The starting design was a helical minibinder of 94 residues, modelled against the molybdopterin synthase sulfur carrier subunit from Pseudomonadota.

Target: MIKIRYFGSLKETLNTTEEQLDWQKGLTTDKLLQELRQRDATWAEALAEKNVFRLVVNQQVVYQPVAIKEGDEVAVLPPVTGG

Starting binder: PPTPRQQQEAAESVVQIFFLAVDEGIEGMRFLLRIVRNIVRKYLRRTKFVPRIMEIIEALESGKLSKRAIRKKVSKLKRRSERYFKRAFKKANQ

Modelled complex:
Amino acid sequence: MIKIRYFGSLKETLNTTEEQLDWQKGLTTDKLLQELRQRDATWAEALAEKNVFRLVVNQQVVYQPVAIKEGDEVAVLPPVTGG
Amino acid sequence: PPTPRQQQEAAESVVQIFFLAVDEGIEGMRFLLRIVRNIVRKYLRRTKFVPRIMEIIEALESGKLSKRAIRKKVSKLKRRSERYFKRAFKKANQ
Repeated sequence: MIKIRYFGSLKETLNTTEEQLDWQKGLTTDKLLQELRQRDATWAEALAEKNVFRLVVNQQVVYQPVAIKEGDEVAVLPPVTGG
Repeated sequence: PPTPRQQQEAAESVVQIFFLAVDEGIEGMRFLLRIVRNIVRKYLRRTKFVPRIMEIIEALESGKLSKRAIRKKVSKLKRRSERYFKRAFKKANQ
């Protein structure tokens, strides 16, 4: 099992604050995103590669694809416009 | 040791997370601030940004400043970090 948390506008867009998914051998952040995008059009649009969002694995921001291990916690941070 | 490019990306992540934390509830804000602390420890602890980052963390946790005031502090951090890394990359490329 892995845990995923969504932040900012993603919570409302995806109607999800957090969830758990089964872990499988070979899971990476890239594959996780592909699985989430395949759920429906809303998930595909929110998590499209053109969007500049960031992933966090076990409270460490990742800047490139990384392996996900059993029991990992993943956070999805939306792009932020502002300042 | 982290490279200037890694430090730049870390600083950008801190800025992004601070903007998110301003609009989160207390539990979400604290979760995001733990991530900021981890970024600082791993990538930024020897930079001049640490005091400013810690000031913003305290402002968020205490609730003493308005969201607008905190956003202004975050924007200043963003501009200062961008200027710093622009100079660092110019020097490293010489």

All structures and binding effects described here were computed, not measured.

The binder's first helix laid Ile17, Phe19 and Leu20 along the target's tail, from Leu77 onward, while Gln16 hydrogen bonded to target Arg54 and the Pro78 backbone. Its second helix covered the target's strands with Phe31, Leu32, Ile35 and Ile39, and Glu24 reached the target from the connecting loop. Each mutant was made from the best design so far, the incumbent, and every replacement was in the binder.

## Mutant 1: A10L+K42S

Against the incumbent, A10L+K42S roughly tied on predicted affinity and was not kept. Leu10 rested on target Tyr63, which alanine had only grazed, while Ser42 gave up a marginal contact with target Gln60. Binder Ile39 also left target Val61, so gains and losses may have cancelled.

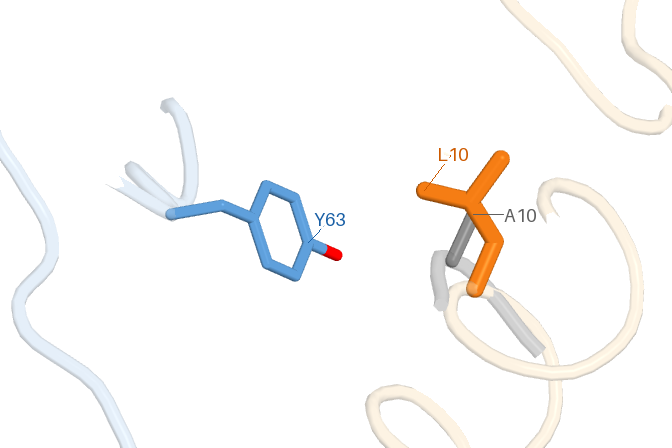
A10L beside target Tyr63, with the old side chain gray, the new one orange and the target residue blue. The close-ups each come from a single predicted structure, whose polar contacts are dashed; some don't hold up in repeat predictions, and the text doesn't count them.

## Mutant 2: E9Y+I39E

E9Y+I39E pushed predicted binding downward. Tyr9 added packing against target Arg54, and Glu39 hydrogen bonded to target Tyr63 and the Val61 backbone, but binder Ser13 lost its bond to that tyrosine. A charge beside a valine may have been costly, although neither replacement was tested alone.

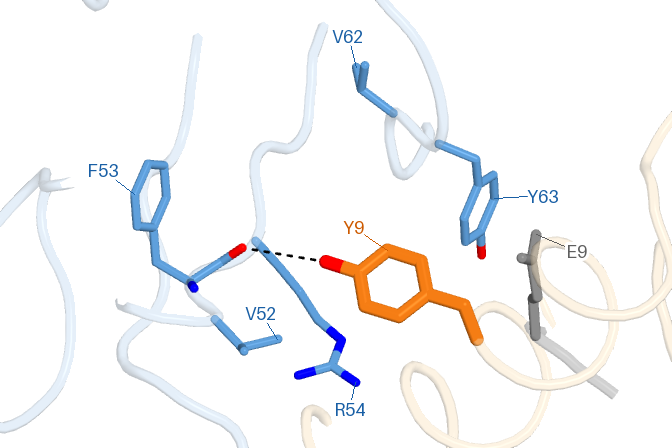
E9Y with target Phe53, Arg54 and Tyr63.

## Mutant 3: E27D

With E27D, the binder's modelled hold on the target was essentially unchanged, and the incumbent stayed. The shorter aspartate lost the salt bridge to target Arg5, suggesting that this pairing contributed little.

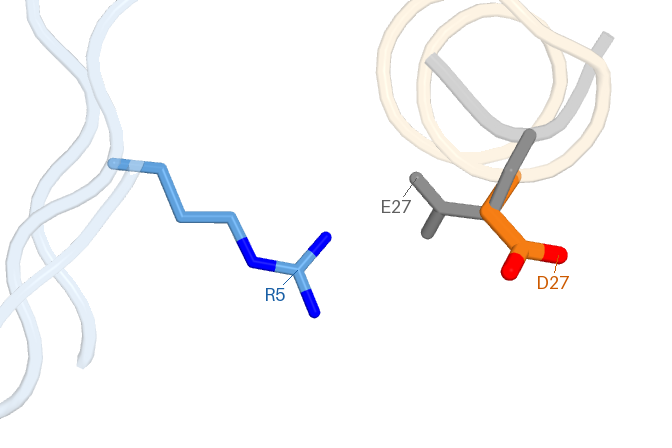
E27D near target Arg5.

## Mutant 4: E24I

The E24I mutant lost to the incumbent on computed affinity. Isoleucine preserved the packing on target Phe7 but could supply neither glutamate's hydrogen bond to the target's Gly8 backbone nor its salt bridge with Lys11. Those polar contacts probably mattered.

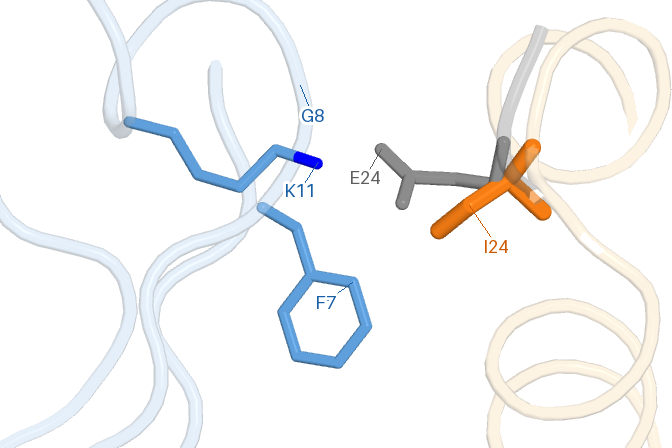
E24I with target Phe7, Gly8 and Lys11.

## Mutant 5: A10V

Basically, A10V moved predicted binding nowhere, so alanine remained. Valine met target Tyr63 more fully, and binder Glu9 gained a salt bridge with target Arg54. As with leucine, extra contact here brought no evident benefit.

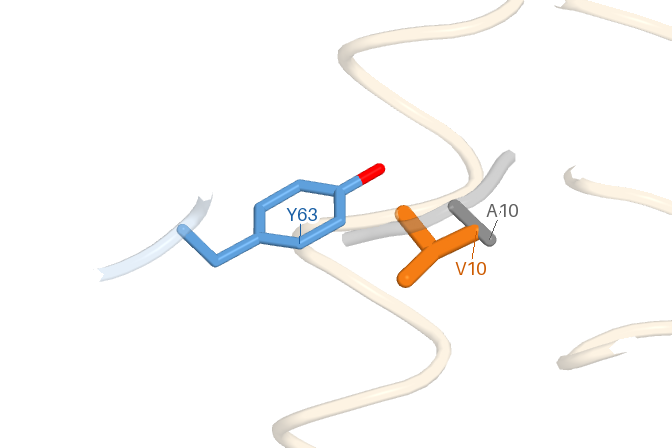
A10V beside target Tyr63.

## Mutant 6: K42P

With K42P, the predicted hold loosened greatly. Lysine had only brushed target Gln60, yet the binder shifted, and its Glu9 and Ser13 lost their contacts with target Tyr63. Serine had been tolerated here in a pair, so the likely cause was distortion of the second helix by proline, which lacks a backbone hydrogen bond donor.

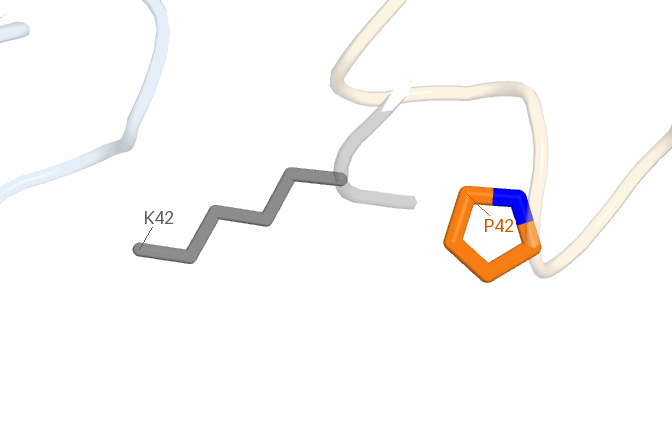
K42P, with the old binder superimposed on the new pose.

## Mutant 7: Q16F

Against the incumbent, Q16F lost on predicted affinity. Phenylalanine lay against target Leu77, Pro78 and Val80, but glutamine's hydrogen bonds to target Arg54 and the Pro78 backbone disappeared. This partly polar site may suit a slim amide better than a rigid ring.

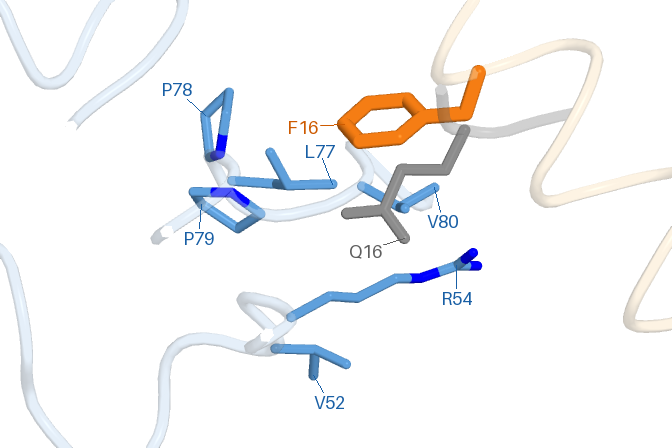
Q16F among target Arg54, Leu77, Pro78 and Val80.

## Mutant 8: E9W+I17M

E9W+I17M drove computed binding down. Tryptophan spread from target Tyr63 onto Val61 and Val62, while Met17 retained isoleucine's contact with target Leu77. Binder Ser13 again lost its bond to target Tyr63, hinting that a large ring at position 9 interfered, though methionine could also have been responsible.

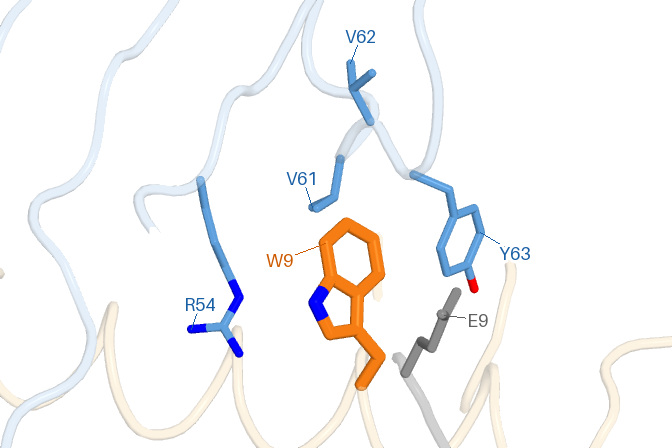
E9W with target Arg54, Val61, Val62 and Tyr63.

## Mutant 9: E24R

With E24R, the modelled grip weakened. Arginine found a salt bridge with the target's Glu12, but it placed positive charge beside target Lys11 and lost the bond to the Gly8 backbone. Binder Glu27 and Phe31 also parted from target Arg5. The new pairing apparently could not compensate.

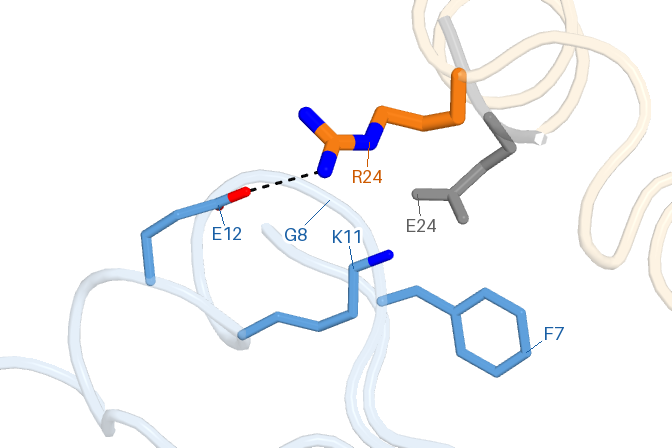
E24R with target Phe7, Gly8, Lys11 and Glu12.

## Mutant 10: E24L

E24L fell behind the incumbent on predicted affinity. Like isoleucine, leucine kept only the packing against target Phe7. Every replacement here had removed the polar links to target Gly8 and Lys11, strengthening the case for an acidic side chain.

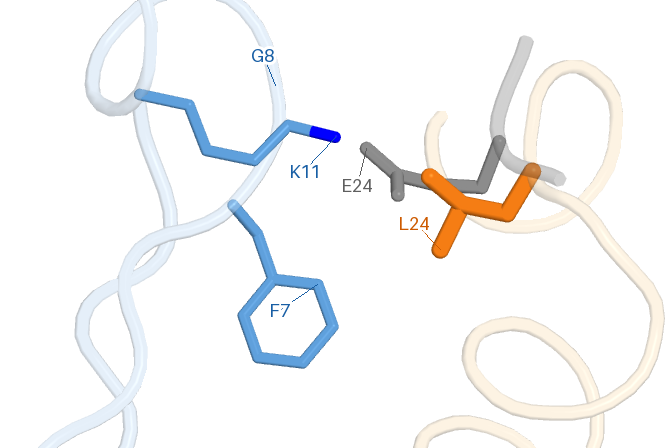
E24L with target Phe7, Gly8 and Lys11.

## Mutant 11: L20F

L20F sent predicted binding downward. Phenylalanine retained leucine's contacts with target Leu77, Pro78 and Val80 and also reached Gly8. The contacts did not explain the loss, though the ring may have been too bulky.

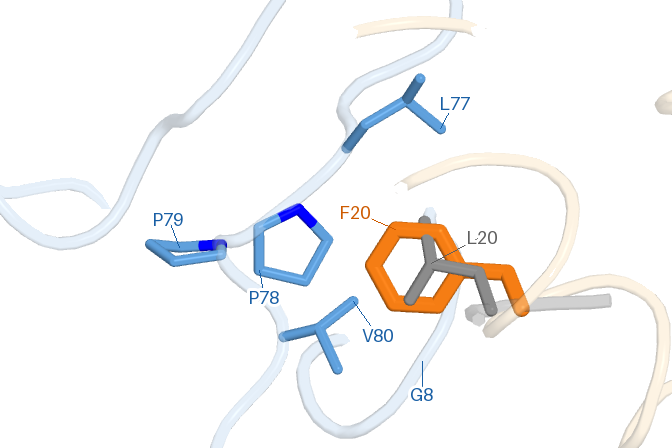
L20F among target Gly8, Leu77, Pro78 and Val80.

## Mutant 12: L32P

With L32P, the computed hold became far looser. Proline still touched target Phe7, as leucine had, but binder Glu27 and Phe31 lost target Arg5. A disturbed second helix was again the probable cause.

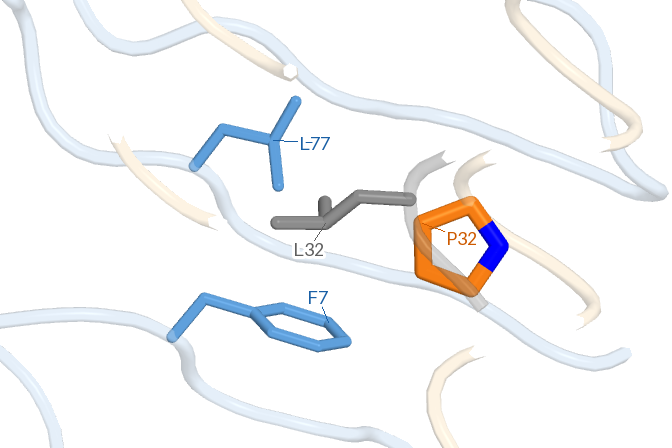
L32P near target Phe7 and Leu77.

## Mutant 13: Q16W+E27D

Against the incumbent, Q16W+E27D lost on modelled affinity. Tryptophan kept a hydrogen bond to the target's Pro78 backbone but none to Arg54, and Asp27 scarcely reached target Arg5. Because E27D alone had been neutral, the bulky ring at position 16 was the likelier liability.

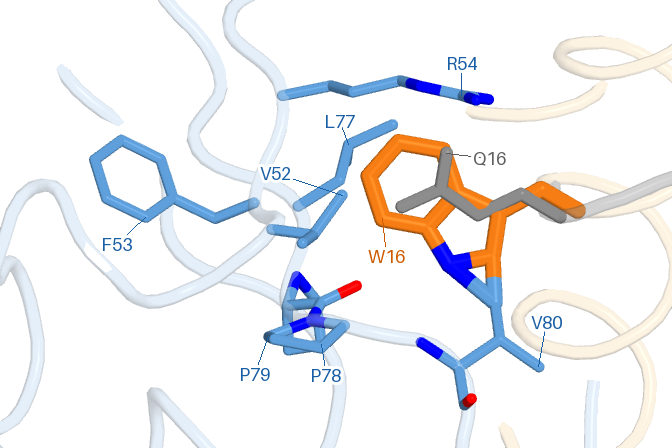
Q16W among target Arg54, Pro78, Pro79 and Val80.

## Mutant 14: I35V

I35V pushed predicted binding upward, and this mutant became the incumbent. Valine, one carbon smaller, kept the contacts with target Val56 and Gln59. Binder Phe31 now also reached target Gln59, binder Ser13 leaned on target Tyr63, and binder Glu9 paired with target Arg54. The smaller side chain may have let the helices seat better.

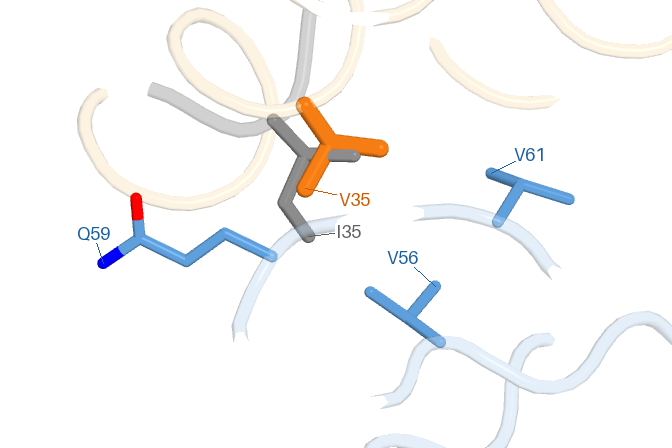
I35V with target Val56, Gln59 and Val61.

## Mutant 15: R34K

With R34K, the expected hold stayed about the same, and arginine was retained. Lysine packed against and hydrogen bonded to target Gln59, which arginine had only skimmed. Such a bond may gain little over bonding to water.

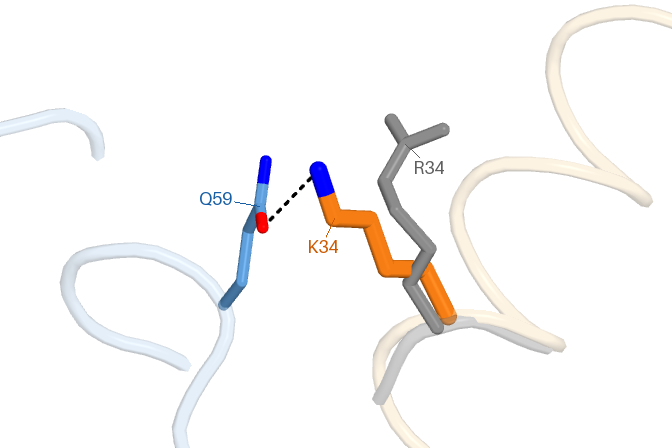
R34K beside target Gln59.

## Mutant 16: I39L+K78R

I39L+K78R won on predicted affinity, and both replacements joined I35V in the incumbent. Leu39 kept a hydrophobic contact with target Val61. Arg78, in the fourth helix, came just within reach of target Thr81, Gly82 and Gly83, whereas lysine had made no lasting contact. Either replacement could have supplied the gain.

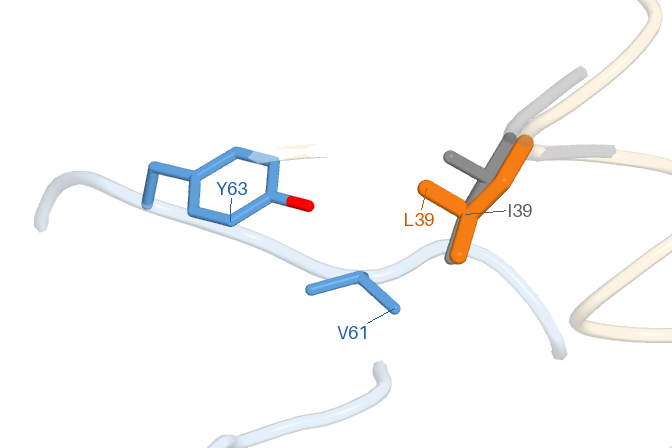
I39L with target Val61 and Tyr63.

## Mutant 17: L32I

L32I left computed binding about where it was and was not adopted. Isoleucine kept the contact with target Phe7, suggesting some latitude in aliphatic shape. Binder Gln16 lost its hydrogen bonds and its contact with target Val80, while binder Leu20 gained packing on that valine.

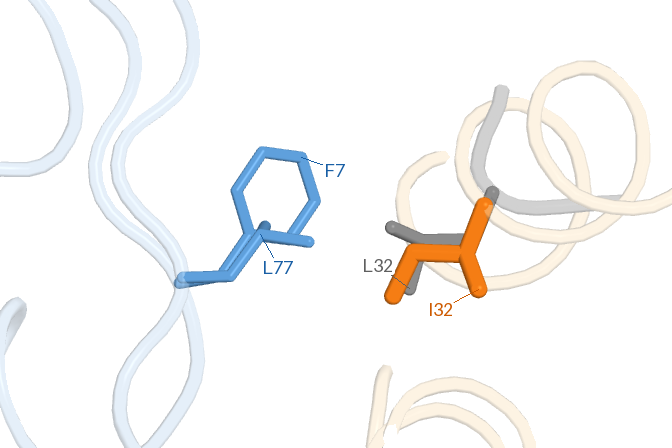
L32I near target Phe7 and Leu77.

## Mutant 18: R30Y

With R30Y, the predicted hold tightened, and the replacement was carried forward. Neither arginine nor tyrosine consistently touched the target, so any explanation must be indirect. Binder Glu12 and Gln16 settled against target Phe53, and Gln16 exchanged its earlier hydrogen bonds for one to the target's Val80 backbone. Why tyrosine favored this arrangement was unclear.

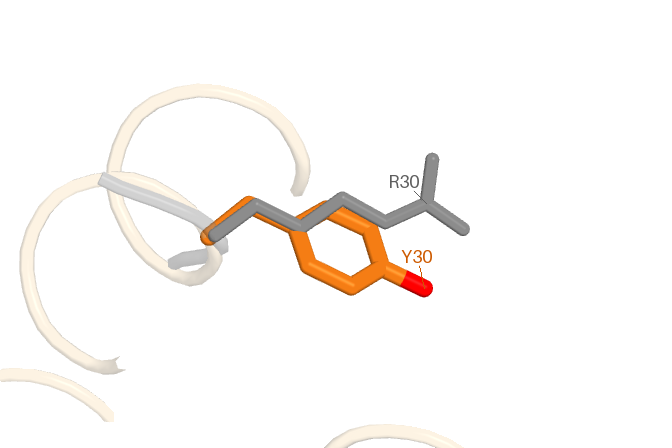
R30Y, with no target residue near enough to be drawn.

## Mutant 19: E9L

Against the incumbent, E9L roughly tied on predicted affinity, so glutamate stayed. Both side chains rested on target Tyr63, which suggested that this contact did not need a charge.

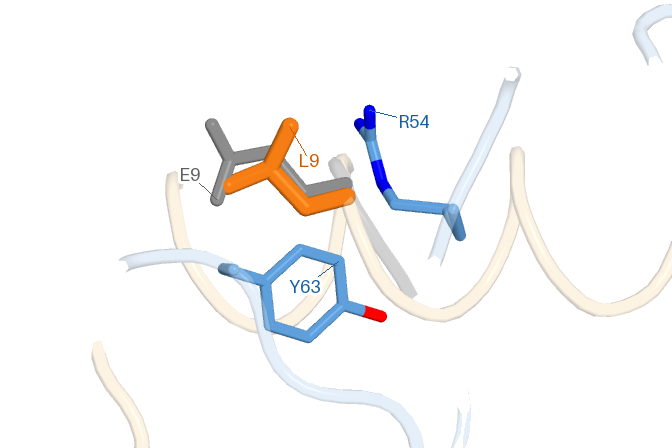
E9L with target Arg54 and Tyr63.

## The resulting design

The best design combined R30Y+I35V+I39L+K78R and stood far above the start in predicted binding.

Final binder: PPTPRQQQEAAESVVQIFFLAVDEGIEGMYFLLRVVRNLVRKYLRRTKFVPRIMEIIEALESGKLSKRAIRKKVSKLRRRSERYFKRAFKKANQ

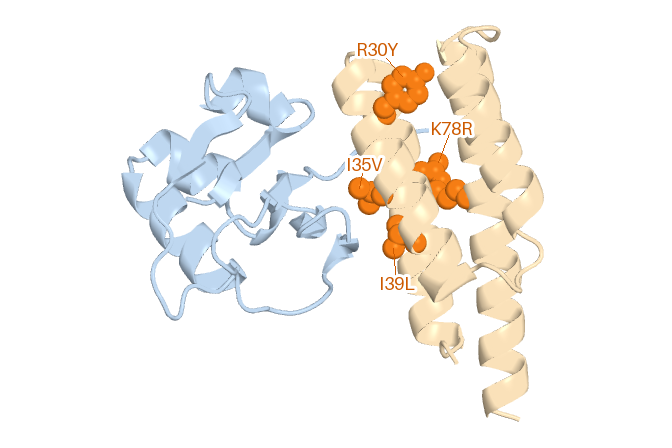
The final complex, with the target pale blue, the binder pale orange and the side chains that differ from the start as orange spheres.

The predictions favored a hydrophobic binder face with carefully sized side chains: Leu20 against target Leu77, Pro78 and Val80; leucine or isoleucine at 32 against target Phe7; and Val35 against target Val56 and Gln59. Binder Leu39, on target Val61, was favored together with Arg78, and Tyr30 helped without direct contact. Binder Ile17, Phe19 and Phe31 completed the face but were never varied alone.

Among the binder's polar positions, the predictions favored glutamate at 24, facing target Gly8 and Lys11, and glutamine at 16, beside the backbone of the target's tail. Binder positions 10, 27 and 34 tolerated the modest changes tried. The models disfavored proline in the second helix, aromatic rings at 16 or 20, and hydrophobic or positive residues at 24. Large rings at 9 and an acid at 39 were also suspect, though only on the evidence of paired replacements.